The target was a TA system toxin of the CbtA family, from Serratia.

Target sequence: MKTTAIELGGLPAPAIYQQLLTFLLDRHYGLTLNDTPYSDPEAVRTQIDTGASIQETINDLVEEHCLVRIDRNLRPWMEHSAYLSAGDILRAYRAIGLSLQKS

Starting nanobody (VHH), numbered sequentially along the chain: QVQLQESGGGLVQAGGSLRLSCAASGSISRIIIMGWYRQAPGKEREFVAAIRSSGRTKYADSVKGRFTISRDNAKNTVYLQMNSLKPEDTAVYYCAVLLWQPGKSVYWGQGTQVTVSS

Folding the sequences together gives this model.
Amino acid sequence: MKTTAIELGGLPAPAIYQQLLTFLLDRHYGLTLNDTPYSDPEAVRTQIDTGASIQETINDLVEEHCLVRIDRNLRPWMEHSAYLSAGDILRAYRAIGLSLQKS
Amino acid sequence: QVQLQESGGGLVQAGGSLRLSCAASGSISRIIIMGWYRQAPGKEREFVAAIRSSGRTKYADSVKGRFTISRDNAKNTVYLQMNSLKPEDTAVYYCAVLLWQPGKSVYWGQGTQVTVSS
Repeated sequence: MKTTAIELGGLPAPAIYQQLLTFLLDRHYGLTLNDTPYSDPEAVRTQIDTGASIQETINDLVEEHCLVRIDRNLRPWMEHSAYLSAGDILRAYRAIGLSLQKS
Repeated sequence: QVQLQESGGGLVQAGGSLRLSCAASGSISRIIIMGWYRQAPGKEREFVAAIRSSGRTKYADSVKGRFTISRDNAKNTVYLQMNSLKPEDTAVYYCAVLLWQPGKSVYWGQGTQVTVSS
């Protein structure tokens, strides 16, 4: 079953926005929505209304709470970014069965 | 535990101006976004404008160029300057805030009526 395509320049529907937040928080940071403001559906709507991408929303959490990634194989002498990349977002879309459409 | 008090609504002629204010008080954690929504009778609530803690603003297309949102961080207060008002702007205007906290994070004011006569 193919999921509805989501444009990179557009934001997904609120339910899909929340699903992606859930996946990314759990996979990369070991957190749930209940650890964040975004378990409140109105908070998700506010992010969508103000044009915040999922990448921006999570990277704001990373900055604010000094989050660290739990999914990286780190070498002690290398610095790795704590932030989500565009690649992380694309992999999340694939993992939950969504496809992206160029805007 | 969080209270939002809107003010500045009223009756104004088309082409006129109003300035709305919304002050947040109570047990306030850090504010992520403050903004305004509106609801006309028989219609769904719609987004009007918001300002993030960074100062970045967003406006609905229907109000761009006519409305300006600003905030006073020291007073936890947001303002909406509404110019060139049209009868289509008639609605109850609601203040909303998104707080940095888990659980319930969005709070709404009671609303203030704006009526634009032709």

All structures, and every gain or loss in binding, were computational predictions that no measurement confirmed.

## Trial 1: Lys104→Leu

Lys104→Leu in the binder's CDR3 left the modelled interaction essentially unchanged. Both side chains only grazed target Asp40, suggesting that the lysine's charge contributed little. Binder Arg45 gained a salt bridge to target Glu42, without evident benefit. The starting design remained the reference, the best design so far and the basis for the next mutation.

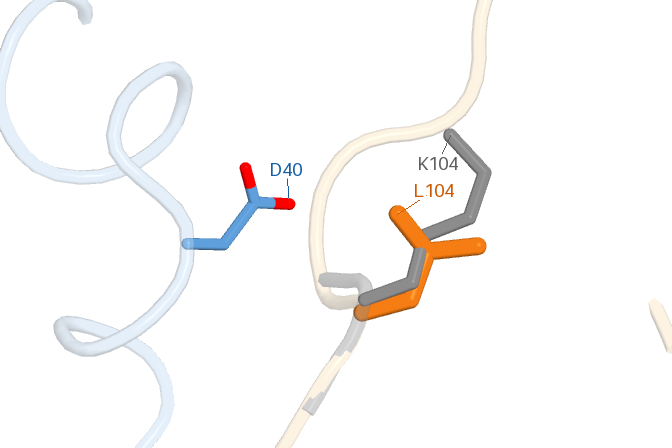
Lys104→Leu near target Asp40, with the old side chain in gray, the new one in orange and target residues in blue. Only one of the repeated predictions is pictured each time, with dashes for its possible hydrogen bonds; the description keeps to bonds found in a majority of the models.

## Trial 2: Ile33→Asp + Ser53→His

With Ile33→Asp + Ser53→His, the modelled interaction became stronger. In CDR1, Ile33 had rested against target Thr46 and Thr50, whereas Asp33 hydrogen-bonded to target Gln47. In CDR2, His53 lightly touched target Glu64, where serine had made no lasting contact. Binder Arg52 also settled against target Asp60, and binder Lys58 formed a salt bridge with target Glu56. The added polar pairings plausibly helped, although this trial could not separate the two mutations. Both entered the reference.

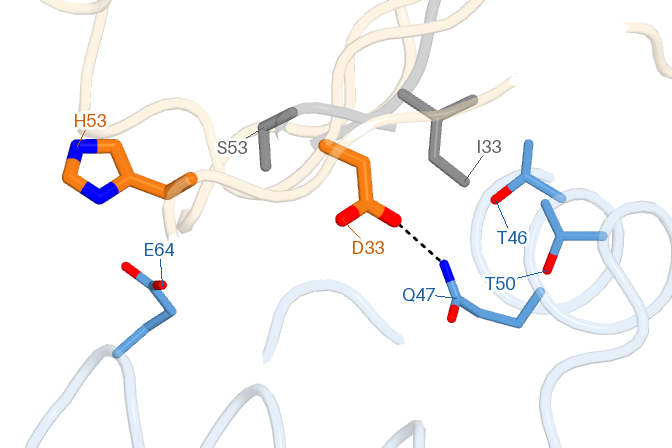
Ile33→Asp + Ser53→His with target Thr46, Gln47, Thr50 and Glu64.

## Trial 3: Ser105→His

Ser105→His in CDR3 weakened the modelled interaction. Serine had lain against target Pro37, hydrogen-bonded to that residue's backbone and used its own backbone to bond to target Asp40. Histidine only brushed Asp40, and binder Val106 also lost its backbone bond to that residue. The larger ring probably disturbed a close fit. New contacts from binder Trp100 to target Asp35 and binder Arg30 to target Glu64 did not compensate, and serine was kept.

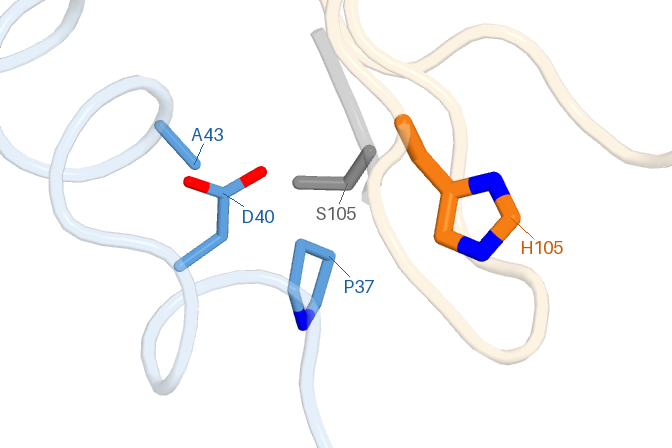
Ser105→His with target Pro37, Asp40 and Ala43.

## Trial 4: Ile32→Asn

The modelled interaction strengthened with Ile32→Asn in CDR1. Isoleucine had made only marginal contact with target Pro37 and Leu61, while asparagine formed a hydrogen bond to target His65. An amide able to pair with the histidine ring apparently suited this site better than a poorly engaged hydrophobic group. Asn32 was carried forward.

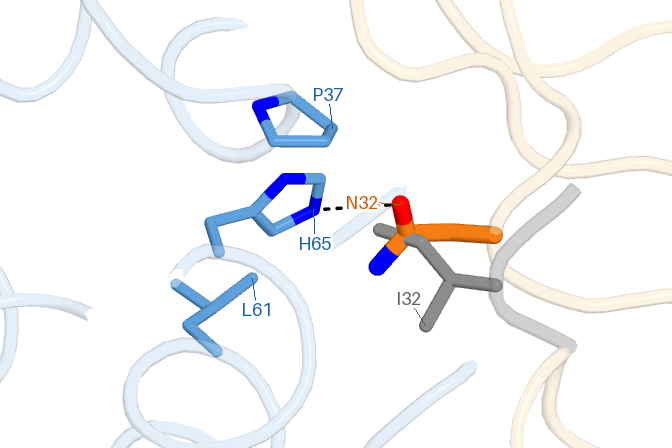
Ile32→Asn with target Pro37, Leu61 and His65.

## Trial 5: Ser54→Asp + Lys104→Thr

Ser54→Asp + Lys104→Thr made the modelled interaction much weaker. In CDR2, Ser54 had grazed target Glu64, but Asp54 held no contact. Lys104 had skimmed target Asp40 and Glu42, and Thr104 skimmed only Asp40. CDR1 lost the salt bridge from Arg30 to target Glu64 and the hydrogen bonds from Asn32 to target His65 and Asp33 to target Gln47.

Repulsion between Asp54 and the acidic target surface was a plausible cause, especially as Lys104 had been replaceable in trial 1, but neither mutation was tested alone. Both were discarded.

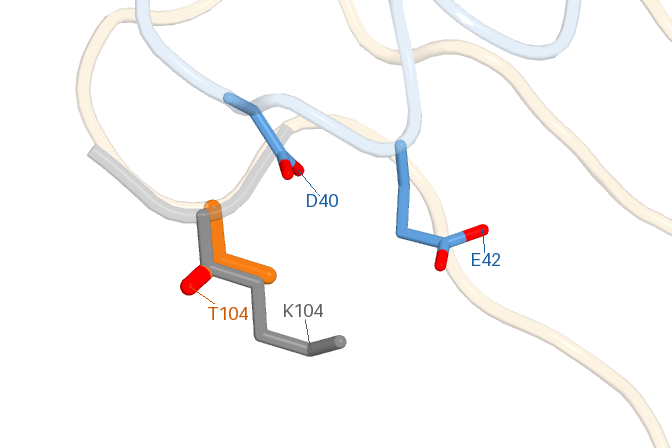
Lys104→Thr with target Asp40 and Glu42.

## Trial 6: Arg30→Tyr

Arg30→Tyr in CDR1 produced a stronger modelled interaction. Arginine had formed a salt bridge with target Glu64 and leaned on target His65. Tyrosine kept the His65 contact and engaged Glu64 through a hydrogen bond. A relatively rigid polar ring may have fitted this pair better than a flexible charged chain. Tyr30 joined the reference.

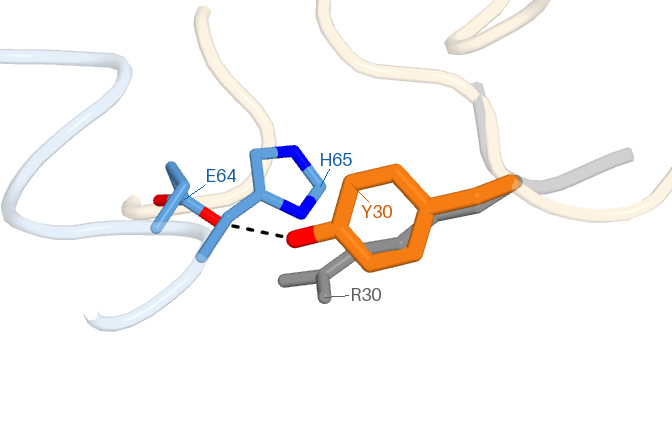
Arg30→Tyr with target Glu64 and His65.

## Trial 7: Tyr30→His

Tyr30→His made no appreciable difference to the modelled interaction. Histidine preserved the hydrogen bond to target Glu64 and the contact with target His65, and also rested against Glu64. Either polar ring appeared to serve, and the reference retained tyrosine.

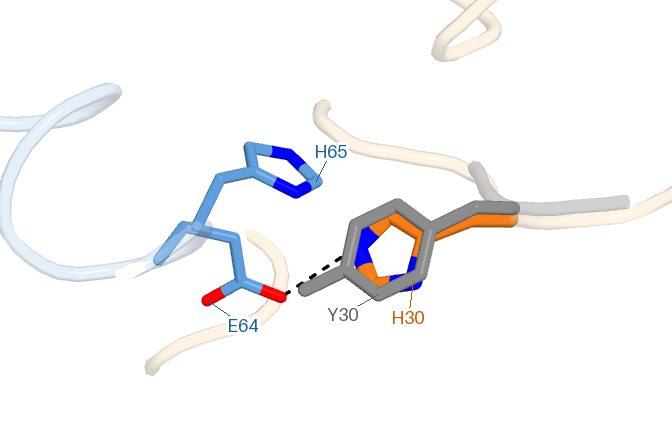
Tyr30→His with target Glu64 and His65.

## Trial 8: Arg52→His

The modelled interaction was weaker after Arg52→His in CDR2. Arginine had hydrogen-bonded to target Gln47 and lain against target Asp60, forming a salt bridge with it. The shorter, largely neutral histidine only grazed target Asp60 and Glu64. Hydrogen bonds from binder Asp33 to target Gln47 and from binder Tyr37 to target Asp49 also disappeared, suggesting that arginine supported a wider network. Arg52 was kept.

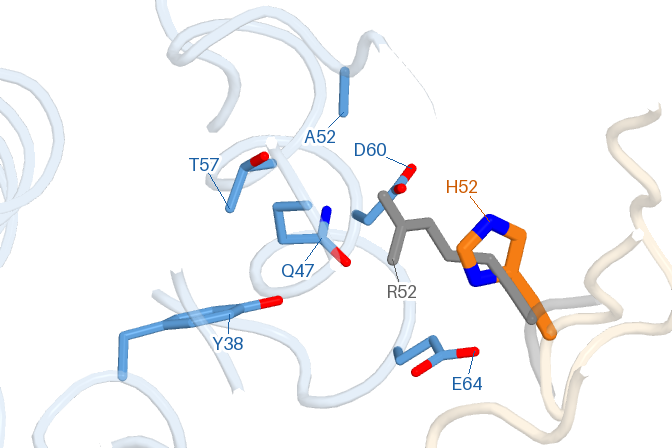
Arg52→His with target Tyr38, Gln47, Ala52, Thr57, Asp60 and Glu64.

## Trial 9: Gln101→Arg

Gln101→Arg in CDR3 neither strengthened nor weakened the modelled interaction. Both residues made only glancing contact with target Thr36 and Pro37, so the added charge found no partner. Binder Arg56 gained a contact with target Asp60, but the reference was unchanged.

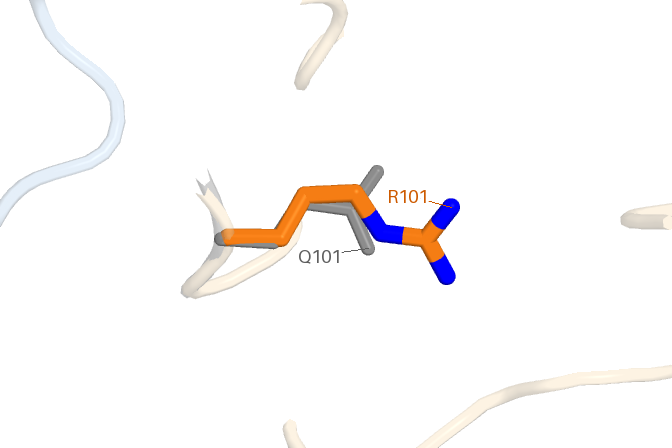
Gln101→Arg, with no target residue near enough to be drawn.

## Trial 10: His53→Ser + Gln101→Arg

His53→Ser + Gln101→Arg left the modelled interaction about level with the reference. Ser53 hydrogen-bonded to target Glu64, against which histidine had rested, and position 101 still only skimmed target Thr36 and Pro37. Binder Asn32 gained a hydrogen bond to Glu64 while binder Tyr30 lost one, and binder Asp33 came close to the like charge of that glutamate. These shifts may have offset one another. Neither mutation was adopted.

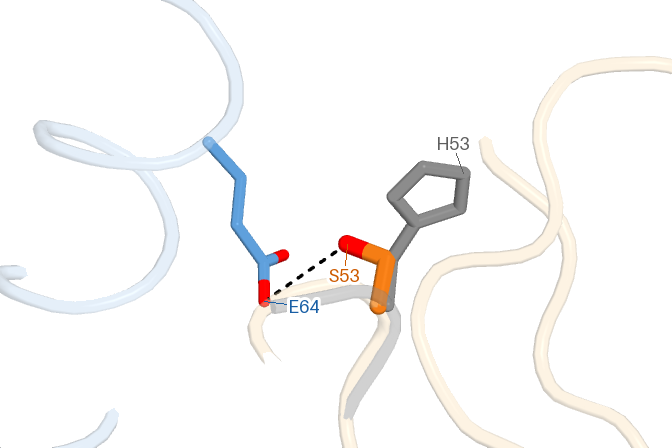
His53→Ser with target Glu64.

## Trial 11: His53→Ser

On its own, His53→Ser also had little effect on the modelled interaction. Serine exchanged the ring's contact with target Glu64 for side-chain and backbone hydrogen bonds to the same residue. Because this reversed one mutation from trial 2, it pointed to Asp33 as the likelier source of that gain, although the surrounding residues had since changed. His53 stayed.

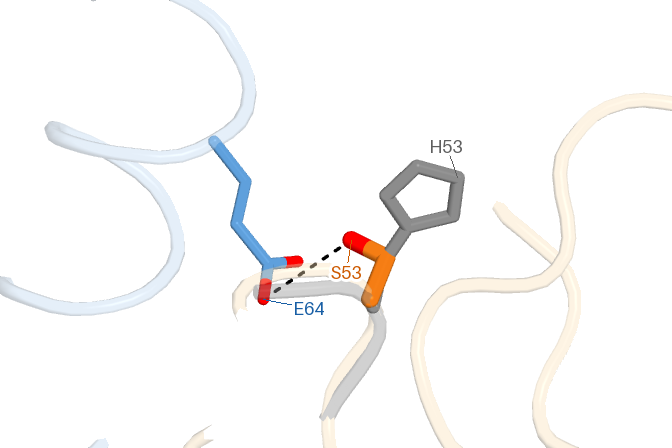
His53→Ser beside target Glu64.

## Trial 12: Lys58→Arg

The modelled interaction held steady with Lys58→Arg in CDR2. Both side chains lay along target Thr50 and Ala52 and formed a salt bridge with target Glu56. Either long, positively charged residue seemed adequate, and lysine was retained.

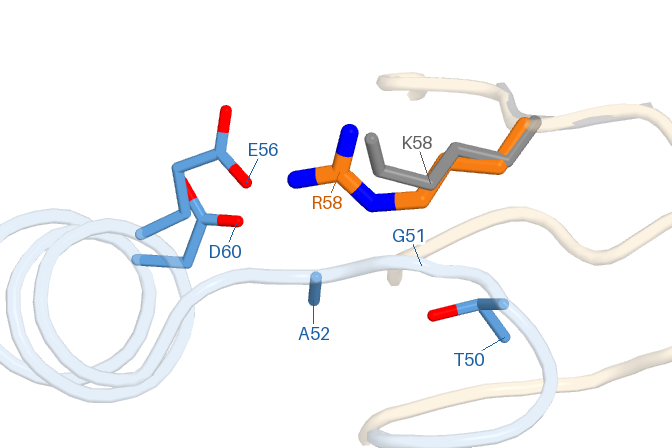
Lys58→Arg with target Thr50, Gly51, Ala52, Glu56 and Asp60.

## Trial 13: Arg52→Ile

Arg52→Ile gave a weaker modelled interaction. Isoleucine touched target Glu64 but could not replace arginine's bonds to target Gln47 and Asp60. As with histidine, binder Asp33 and Tyr37 lost their hydrogen bonds, and binder Val106 also lost contact with target Thr46. Together, the two substitutions suggested a need for arginine's reach, charge and hydrogen-bond donors. Arg52 remained.

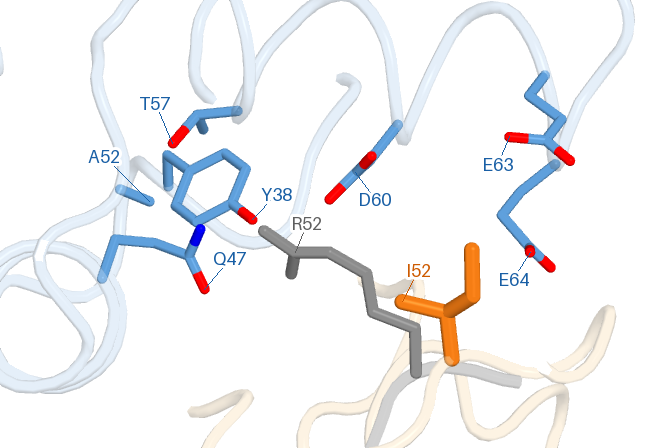
Arg52→Ile with target Tyr38, Gln47, Ala52, Thr57, Asp60, Glu63 and Glu64.

## Trial 14: Leu98→Val

After Leu98→Val in CDR3, the modelled interaction was much the same. Leucine had nestled against target Pro37, Tyr38 and Ala43, whereas valine contacted target Pro37 and Thr46. Binder Val106 lost its own Thr46 contact, and binder Arg56 gained one with target Asp60. The patch apparently accommodated a smaller hydrophobic residue by rearranging. Leucine was kept.

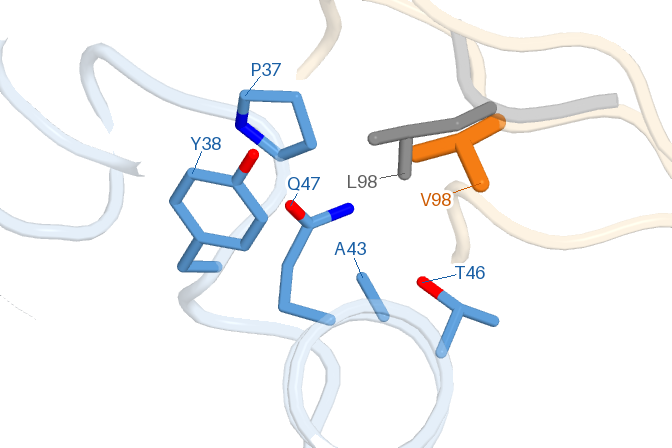
Leu98→Val with target Pro37, Tyr38, Ala43, Thr46 and Gln47.

## Trial 15: Arg56→His

Arg56→His in CDR2 left the modelled interaction comparable to the reference. Arginine had formed salt bridges with target Asp60 and Glu63, while histidine made no persistent contact. The contacts did not explain why this loss was tolerated, though solvent-exposed salt bridges often contribute little. The mutation was not adopted.

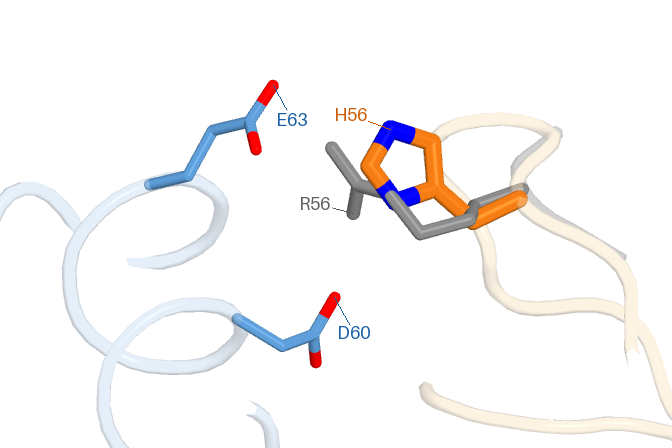
Arg56→His with target Asp60 and Glu63.

## Trial 16: Tyr30→His + Gln101→Arg

Combining Tyr30→His + Gln101→Arg brought no clear change in the modelled interaction. His30 again kept tyrosine's hydrogen bond to target Glu64 and contact with target His65, adding close contact with Glu64. Arg101, like glutamine, only brushed target Thr36 and Pro37. The mutations were neutral together, as they had been separately, and the reference stood.

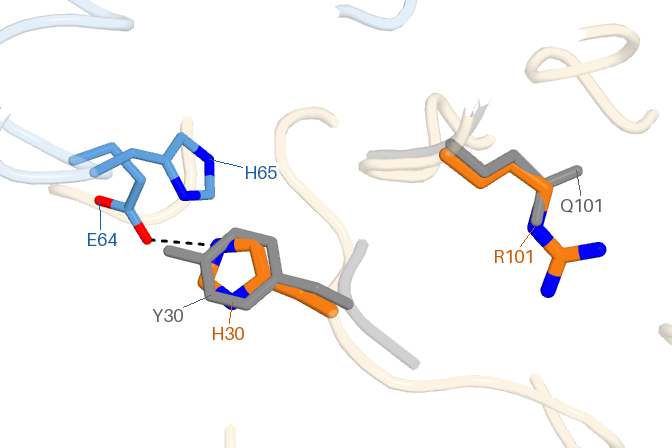
Tyr30→His + Gln101→Arg with target Glu64 and His65.

## Trial 17: Pro102→Ala

With Pro102→Ala in CDR3, the modelled interaction stayed about the same. Proline had rested on target Asn34, while alanine only grazed target Asn34 and Thr36. Neither that contact nor proline's rigidity appeared essential, and the reference kept Pro102.

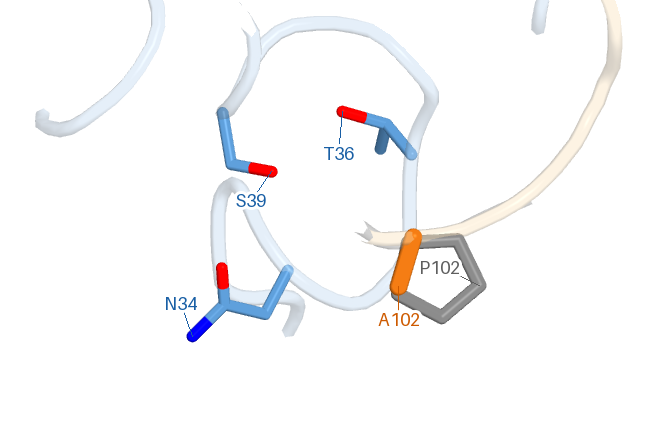
Pro102→Ala with target Asn34, Thr36 and Ser39.

## Final design and target preferences

The best design came from trial 6 and carried Arg30→Tyr + Ile32→Asn + Ile33→Asp + Ser53→His. Its modelled interaction was much stronger than that of the starting nanobody, and its interface was predicted with confidence.

Final sequence: QVQLQESGGGLVQAGGSLRLSCAASGSISYINDMGWYRQAPGKEREFVAAIRHSGRTKYADSVKGRFTISRDNAKNTVYLQMNSLKPEDTAVYYCAVLLWQPGKSVYWGQGTQVTVSS

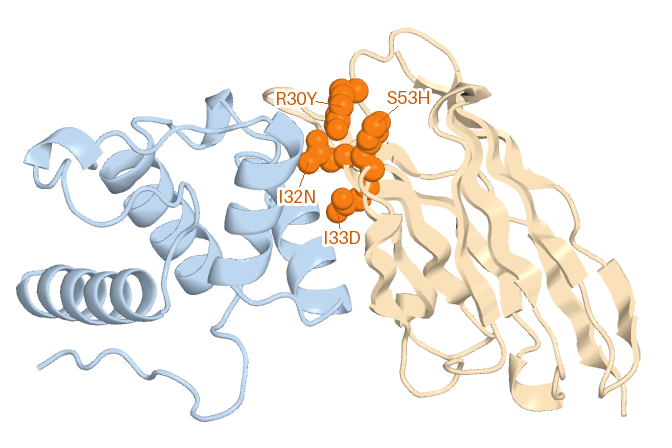
The final complex, with the target in pale blue, the binder in pale orange and side chains that differ from the start as orange spheres.

The predictions favored hydrogen-bonding side chains in the binder's CDR1: tyrosine or histidine at 30 for target Glu64 and His65, asparagine at 32 for target His65, and probably aspartate at 33 for target Gln47. In CDR2, they favored arginine at 52, spanning target Gln47 and Asp60, and accepted lysine or arginine at 58 opposite target Glu56. In CDR3, they favored a small serine at 105 against target Pro37 and Asp40, and accepted leucine or valine at 98.

Binder Trp100, Val106 and framework residues Tyr37, Phe47 and Trp108 also formed part of the interface but were never varied. Binder positions 53, 56, 101, 102 and 104 each tolerated a substitution. The predictions argued against replacing binder Arg52 with shorter side chains, adding bulk at 105 and, less certainly, placing a negative charge at 54 near target Glu64.